# A nanobody against melanoma-associated antigen B3

A valine in a helix of melanoma-associated antigen B3, from Cricetidae, offers a nanobody two things at once: a hydrophobic side chain to cover and a backbone to hydrogen-bond. The structures here are models, and every effect on binding comes from calculation rather than experiment.

Target sequence: MIAKKVMALLWCLLHNYYMKQPSTKEEMLKVITKKYENDFPEIFRKASVKLEEAFAMEVREVNSSEPSYNLISKLKLPNNGRIRAGKGLPKTGFLMSVLSIIFVSGNCASEEDIWKILKKRQIYPGKKHRIFGEPRKLMTHYFVKLKYLEFRQVANSDPPRYEFLWGPQAYAEISKIKVLEFLAKINQTTPSAIADIYFKSLKNEQE

Starting nanobody: EVQLVESGGGLVQAGGSLRLSCVASGITISNEVLAWYRQPPGNERDWVATIIGDWELYADSVKGRFTVSRDNAKNTLYLQMNSLEPEDTATYYCWDILREIWGQGTLVTVSS

The predicted pose of the binder on its target:
């Protein structure tokens, strides 16, 4: 069905992102099968929308001798959304989710409130996430170091409570309109569900 | 045309309760990210509460005292305010975050 082919194409794009290589149109047509060749534009559009919604990654055509496509972080994060230069999955969608929660919380959100929302999306502070790694470390260390987030103790809190704000890099880069567009899609596609299917597919192909 | 109209403000003694309403027209509030803001006299608008689907977020200053809710059949957003303090004196606005539409506001005055 079309929906199954949308997910298969999303897998192809995400897998090639992980491998740091482009997805060729020939490969993508093979993934959706020849029967659906005339549906490719619609399948590709729908897969691209899901990648933007779940991961804040844009599908962009590579300037090469054959039609091919890369995933590009919608934020100017180092390593195109990975935390290091090697292979890895994108962290951009996690950052966009946190920034959006802060925005709807009057530009300052308690850590507790952020986790309350993220837990409903199966993202937990003390649990390793198949795509995002260690989400609390991303929030409290990685994105604070990059100046996308500010992390501070609430004044006079006992026991200590912590809160997050947008950092200067977020204000410099992210418009109110981008946050509103992302919020309109919140909870439409979950990164955790995509990750589970992706890693099952990757293991089956290697075996 | 999309409009948000607040009502239910008034004068109340400290420790009292009040329920504000925000009636929406031109949109269906069940699909929206909605918020309450307040503007104390001579100050900027401060965030009070946000509702996203069935999720509720509150400013620390109102946690445990205020409850945001909505009635989809009446297309109305509510703010139940309990244990009111003089510092809660402000004009209260409802705001559709996605459309950037503000209501006209309703004044709440809390006297000691």
């Amino acid at each position: 069905m079309i929906a199954k082919k949308v997910m298969a194409l999303l897998w192809c794009l995400l897998h090639n992102y992980y491998m740091k290589q482009p997805s060729t149109k020939e490969e993508m047509l093979k993934v959706i099968t020849k029967k659906y060749e005339n549906d490719f534009p619609e399948i590709f559009r729908k897969a691209s929308v899901k990648l933007e919604e779940a991961f804040a990654m844009e599908v962009r055509e590579v300037n090469s001798s054959e039609p091919s496509y890369n995933l590009i972080s919608k934020l100017k994060l180092p390593n195109n959304g990975r935390i290091r230069a090697g292979k890895g999955l994108p962290k951009t969608g996690f950052l966009m989710s946190v920034l959006s929660i802060i925005f709807v919380s009057g530009n300052c959100a308690s850590e507790e409130d952020i986790w309350k929302i993220l837990k409903k999306r199966q993202i937990y502070p003390g649990k390793k996430h198949r795509i995002f790694g260690e989400p609390r470390k991303l929030m409290t260390h990685y994105f604070v170091k990059l100046k996308y987030l500010e992390f501070r103790q609430v004044a006079n809190s006992d026991p200590p409570r912590y809160e997050f704000l947008w950092g200067p890099q977020a204000y410099a880069e992210i418009s109110k309109i981008k946050v509103l567009e992302f919020l309109a899609k919140i909870n439409q596609t979950t990164p955790s569900a995509i990750a589970d299917i992706y890693f099952k597919s990757l293991k089956n192909e290697q075996e | 045309e999309v409009q948000l109209v607040e009502s239910g403000g008034g004068l109340v003694q400290a420790g009292g309760s009040l329920r504000l309403s925000c009636v929406a027209s031109g949109i269906t509030i069940s699909n929206e990210v909605l918020a309450w803001y307040r503007q104390p006299p001579g100050n900027e608008r401060d965030w009070v509460a946000t509702i996203i689907g069935d999720w509720e977020l509150y400013a620390d200053s109102v946690k445990g005292r205020f409850t945001v809710s909505r009635d989809n059949a009446k297309n109305t957003l509510y703010l139940q305010m309990n244990s009111l303090e003089p510092e809660d004196t402000a004009t209260y606005y409802c705001w559709d975050i996605l459309r950037e539409i503000w209501g006209q506001g309703t004044l709440v005055t809390v006297s000691s």

Numbering is sequential along each chain. Every residue discussed up to position 100 is the binder's, and those above are the target's, including that valine, Val104. Each mutant is made from the best design so far, the parent, and compared with it.

## Around Val104

The first mutant combines Thr50Arg, Leu57His and Trp95Tyr. In CDR2, Thr50 touches Val104 and hydrogen-bonds to its backbone, while Leu57 lies against Val104 and Ile117. Trp95, in CDR3, has no lasting contact. The binder is predicted to bind less avidly, so the parent stays. No reliable pose emerges; more polar side chains may suit this hydrophobic patch poorly.

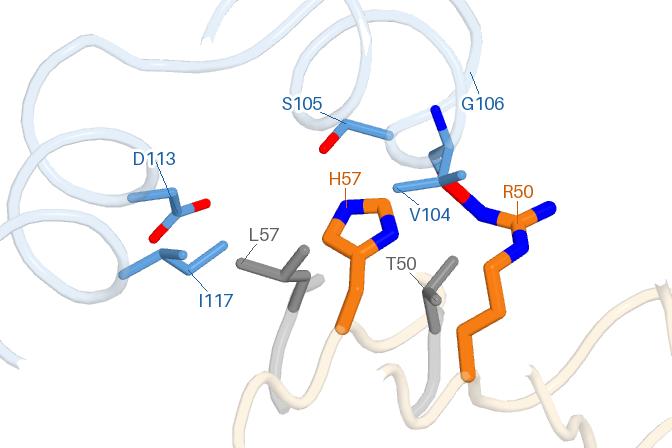
Leu57His and Thr50Arg near Val104 and Ile117, with old side chains gray, new ones orange and target residues blue. Each close-up shows one of several predicted models, with close polar atoms joined by dashes; the description keeps to bonds found in a majority of the models.

Leu57Phe alone puts a ring in place of the leucine touching Val104 and Ile117. This form is predicted to grip less tightly and is dropped. Its placement is uncertain, but hydrophobicity seems insufficient here, and shape probably matters.

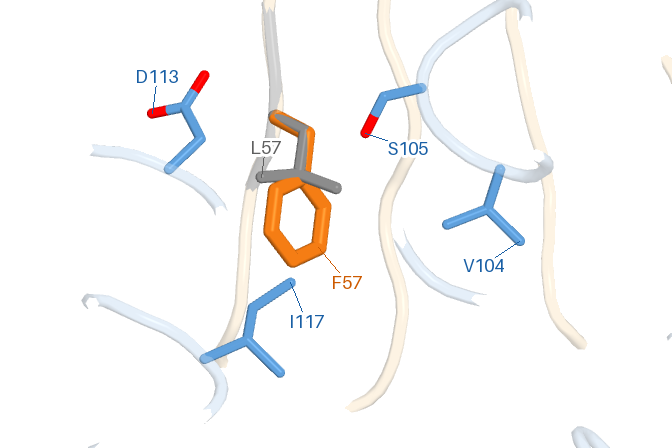
Leu57Phe, laid onto the parent's pose, near Val104, Asp113 and Ile117.

Thr50Asp replaces the threonine bonded to Val104's backbone. The expected effect on affinity is detrimental, and Thr50 stays. The model finds no convincing pose. Aspartate, like arginine, would bring charge against the valine, which is probably costly.

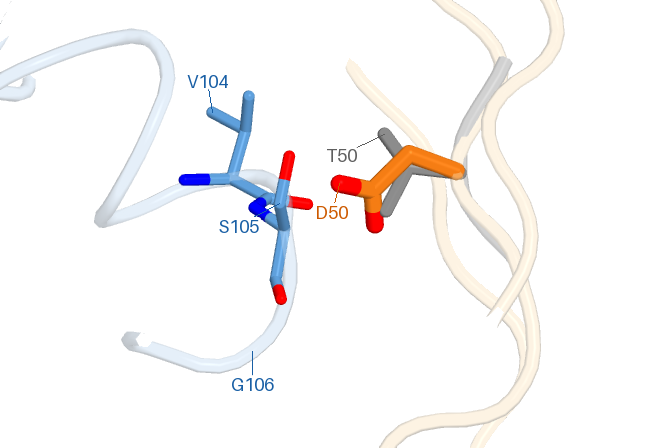
Thr50Asp, laid onto the parent's pose, beside Val104, Ser105 and Gly106.

## CDR2 and the helix bearing Ile117

Ile52Phe and Asp54Glu alter two CDR2 residues: Ile52 has no stable contact, and Asp54 only grazes Lys120. With both, the model suggests more avid binding, and this becomes the parent. Phe52 reaches Val104 and Leu183, Glu54 forms a salt bridge with Lys120, and the binder's Val33 now meets Val104. Extra reach at either position could explain the gain.

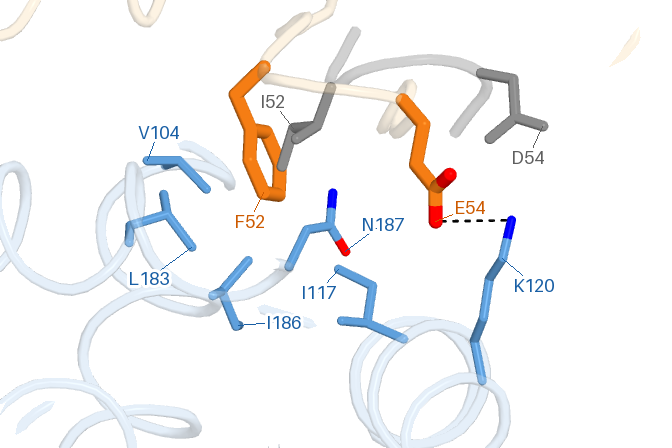
Ile52Phe and Asp54Glu with Val104, Lys120 and Leu183.

Glu54Gln and Leu57Met change the glutamate paired with Lys120 and the leucine now against Asp113 and Ile117. The predicted grip is looser, and neither is kept. Gln54 holds no contact, while Met57 touches Ile101, Val104 and Ile117. Losing the salt bridge with nothing in exchange may be the cost, though methionine could share the blame.

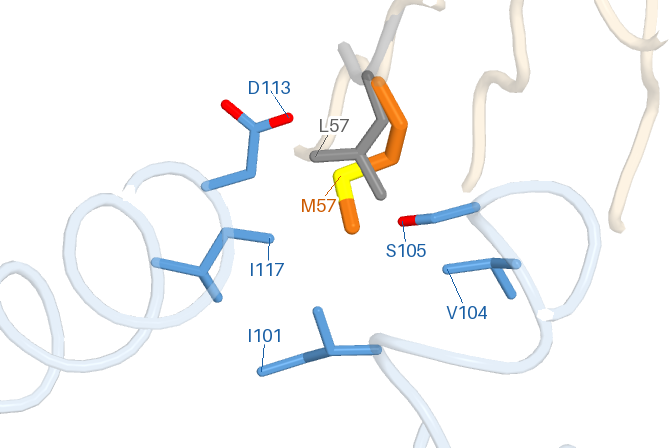
Leu57Met among Ile101, Val104, Asp113 and Ile117.

Next come Glu32Ala, at a CDR1 position with no regular target contact, and Trp55Phe, where the indole touches Ile117 and Asn187. Predicted affinity rises, and both are carried forward. Ala32 stays clear of the target, Phe55 rests against Ile117 and Lys120, and the binder's Glu56 gains a backbone hydrogen bond to Lys116. The smaller ring may let CDR2 settle closer, although the alanine could also contribute.

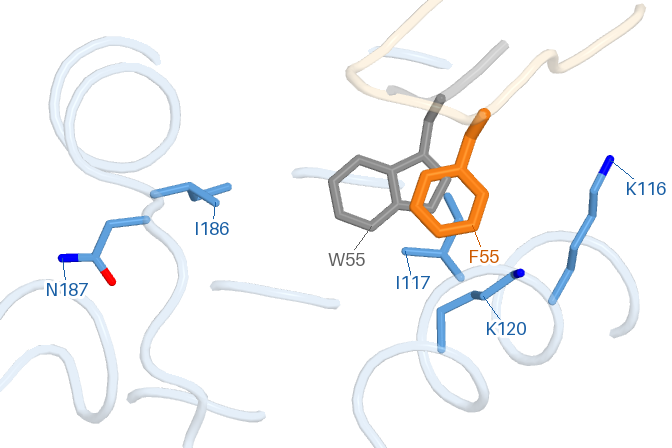
Trp55Phe with Lys116, Ile117, Lys120 and Asn187.

Phe55Val shrinks that side chain against Ile117 and Lys120 further. The binder is expected to bind less avidly, so Phe55 remains. Valine keeps only Ile117 and is probably too short to cover this surface.

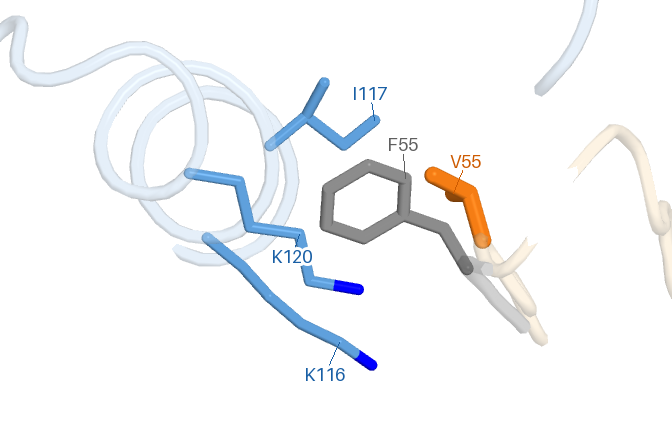
Phe55Val beside Lys116, Ile117 and Lys120.

## The loops facing Leu183

Val33Ile enlarges the CDR1 residue touching Val104, and Phe52Tyr adds a hydroxyl to a ring now lying against Leu183 and Ile186. This form is predicted to grip more tightly and becomes the parent. Ile33 spans Val104 and Leu183, while Tyr52 touches Val104, Ile117 and Leu183 and hydrogen-bonds to Arg121. Fuller packing and the new bond plausibly outweigh a like-charge approach between the binder's Asp60 and the target's Glu163.

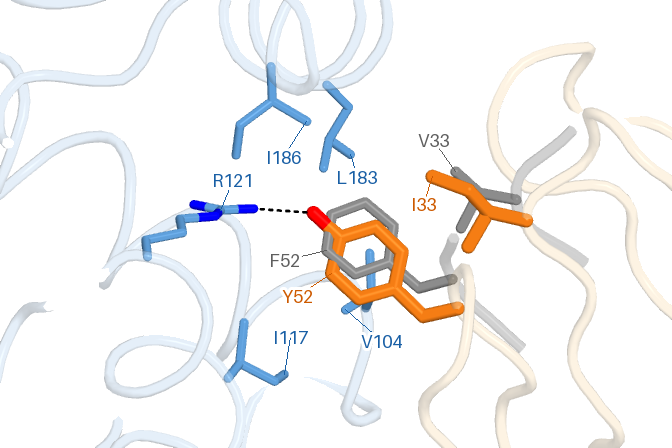
Val33Ile and Phe52Tyr with Val104, Ile117, Arg121 and Leu183.

Ile33Val and Tyr52Arg revisit both residues, which share Val104 and Leu183. The computed effect on affinity is strongly detrimental, and the pair is discarded. No pose is trustworthy. Since earlier parents tolerate Val33, suspicion falls on arginine, whose charge would sit near hydrophobic side chains and Arg121.

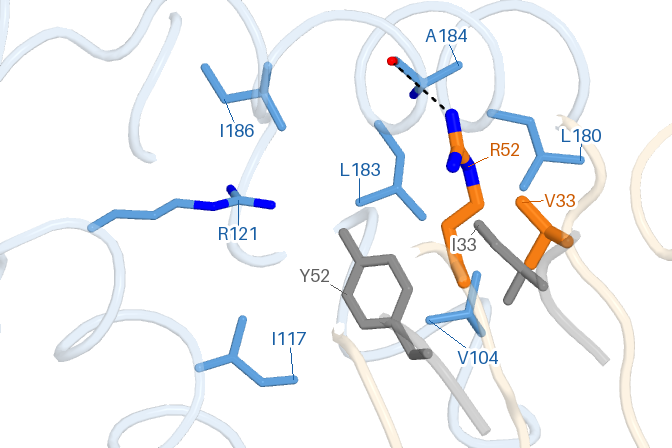
Tyr52Arg and Ile33Val near Val104, Arg121 and Leu183.

Phe55Met, Leu57Phe and Glu100Gln come together. Phe55 touches Lys116, Ile117 and Lys120, and Leu57 touches Asp113 and Ile117. Glu100, in CDR3, contacts Leu180 and forms a salt bridge with Lys176. Predicted binding is far less avid, and the parent stands. The model cannot place this mutant with confidence. Phe57 is already unfavorable alone, so the result says little about the other two.

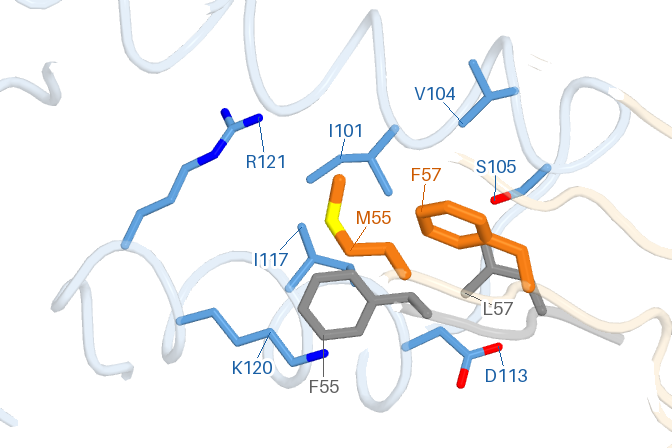
Leu57Phe and Phe55Met near Asp113, Ile117 and Lys120.

Leu98Met and Glu100Gly alter CDR3, where Leu98 touches Leu183 and Glu100 meets Lys176 and Leu180. The modelled grip is about as tight as before, so the parent is retained. Met98 spreads across Leu180, Leu183 and Ala184, Gly100 makes no contact, and Tyr52 loses Val104 and Leu183. Gains and losses may cancel, or the salt bridge may simply be worth little.

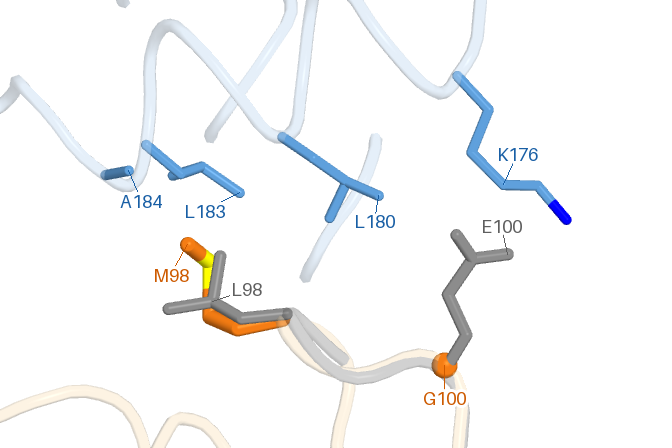
Leu98Met and Glu100Gly with Lys176, Leu180, Leu183 and Ala184.

## The core and its rim

Tyr52Asn removes the ring that touches Val104, Ile117 and Leu183 and bonds to Arg121. The predicted effect on affinity is beneficial, making this the parent. Asn52 hydrogen-bonds to Asn187, which also gains a backbone hydrogen bond from the binder's Asn31 and a contact with Ile33. Glu54 trades its Lys120 salt bridge for a backbone hydrogen bond, and Phe55 leaves Lys116. A small polar residue apparently lets the loops resettle around Asn187, more than repaying the lost packing.

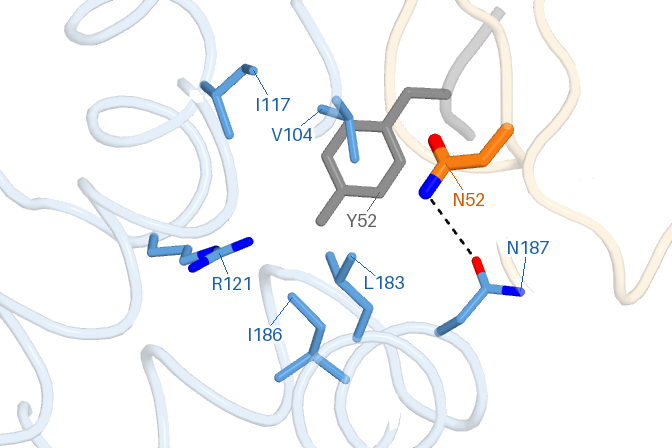
Tyr52Asn with Val104, Arg121, Leu183 and Asn187.

Asn52Leu replaces that partner of Asn187, while Ile97Val shortens a CDR3 residue touching Val104. The binder is predicted to bind less avidly, and neither is kept. Leu52 only brushes Val104 and Ile117, and Val97 shifts to Phe103. Phe55 regains Lys116 and Lys120, but Asn31 and Ile33 lose Asn187, and Glu54 loses its backbone bond. The loss of this polar network is a likely cause, though Val97 may contribute.

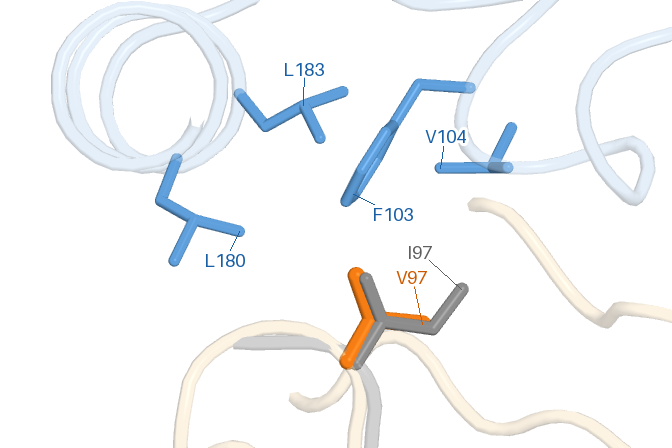
Ile97Val near Phe103, Val104, Leu180 and Leu183.

Asn31Gln, Glu54Trp and Phe55Met span CDR1 and CDR2. Asn31 makes its backbone bond to Asn187, and Phe55 covers Val104 and Ile117. Glu54 has a backbone bond to Lys120, a salt bridge with Arg121 and a contact with Pro191. This form is computed to grip more tightly and takes over as parent. Gln31 and Met55 preserve their predecessors' contacts, while Trp54 lies against Ile117, Ile186 and Pro191 and hydrogen-bonds to the backbone of Thr189. The binder's Trp47 gains a hydrogen bond to Val104's backbone, and Thr50 returns to the valine. Burying the indole is an attractive explanation, but no mutant isolates it.

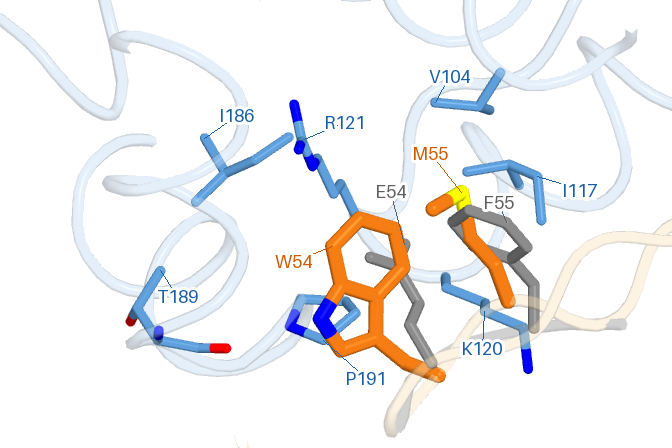
Glu54Trp and Phe55Met with Val104, Ile117, Ile186, Thr189 and Pro191.

Gln31Leu and Ala32His change the CDR1 residues that respectively bond to and skim Asn187. Predicted affinity falls sharply, so the parent stays. Neither newcomer holds a contact. Trp54 picks up Asn187, but Ile33 loses it, Leu98 loses Leu183 and Glu100 loses Leu180. Disturbing CDR1 seems to loosen CDR3 too.

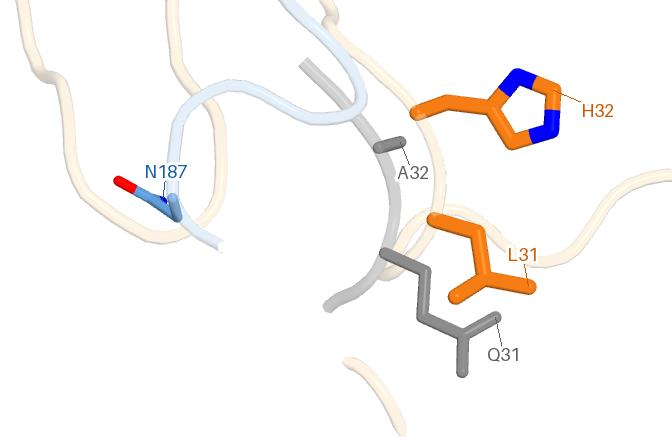
Gln31Leu and Ala32His near Asn187.

Ala32Glu restores the original glutamate where alanine skims Asn187, and Trp54Thr removes the indole meeting Ile117, Ile186, Thr189 and Pro191. The binder is expected to bind far less avidly, and both are rejected. No dependable pose results. Threonine probably replaces neither the indole's packing nor the earlier glutamate's salt bridge, and Glu32 may crowd the loop.

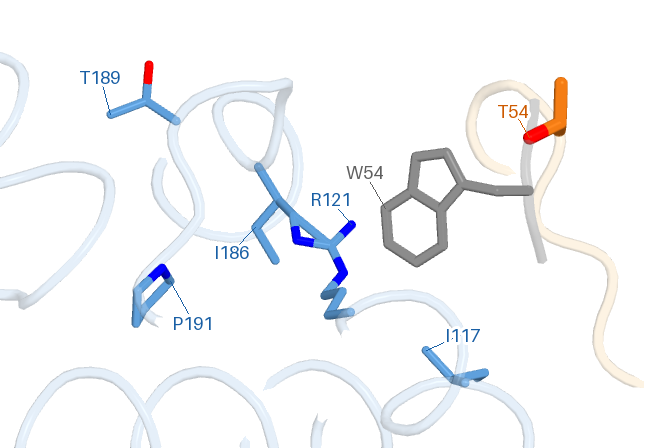
Trp54Thr near Ile117, Ile186, Thr189 and Pro191.

Leu57Gln and Leu98Met replace the leucines lying against Asp113 and Ile117, and against Leu183 and Ala184, respectively. The predicted grip is much weaker, and the parent stays. The pose is again unresolved. Met98 appears in an earlier neutral mutant, so the polar glutamine beside Ile117 is the likelier cause.

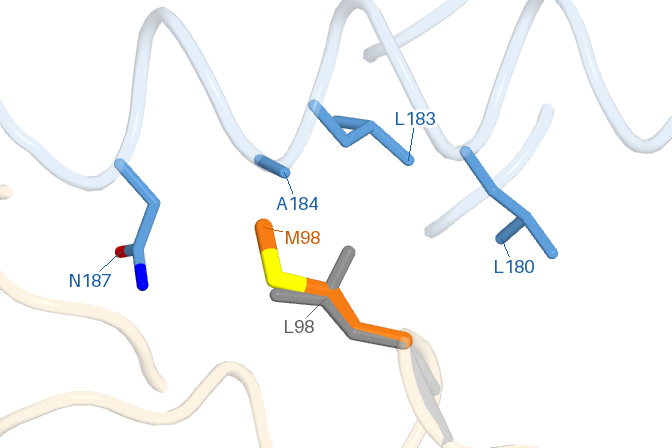
Leu98Met, laid onto the parent's pose, near Leu180, Leu183 and Ala184.

## What the site asks of a binder

The best design carries Asn31Gln, Glu32Ala, Val33Ile, Ile52Asn, Asp54Trp and Trp55Met. It has a confidently modelled interface and is predicted to bind far better than the start.

Final sequence: EVQLVESGGGLVQAGGSLRLSCVASGITISQAILAWYRQPPGNERDWVATINGWMELYADSVKGRFTVSRDNAKNTLYLQMNSLEPEDTATYYCWDILREIWGQGTLVTVSS

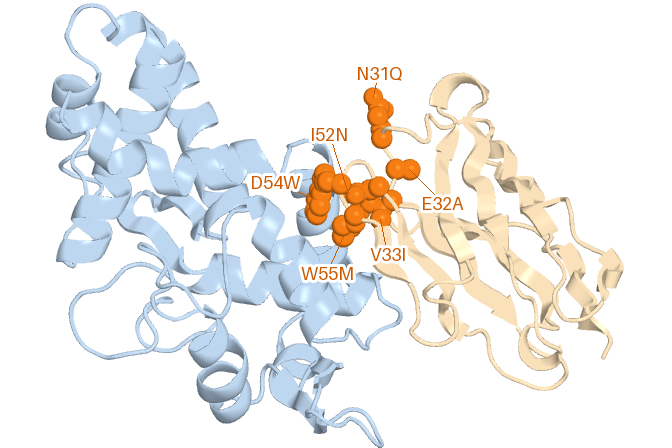
The final complex, with the target pale blue, the binder pale orange and side chains that differ from the start as orange spheres.

The predictions favor hydrophobic cover for the target's Val104 and Ile117, supplied by the binder's Met55, Leu57 and Ile97, with Trp47 and Thr50 bonding to the valine's backbone. Ile33 and Leu98 cover Leu183, and a large aromatic at 54 suits the surface around Ile186 and Pro191. At Asn187, they favor a small, neutral hydrogen-bonding residue at 52, with an amide at 31 and alanine at 32. Salt bridges from Lys63 to Asp113 and Glu100 to Lys176 remain, although the latter may be dispensable.

The predictions disfavor charge at 50, a side chain as short as valine at 55, and every tested replacement of Leu57. Arginine at 52, threonine at 54, and leucine with histidine at 31 and 32 also look best avoided, though these are tested only in combination.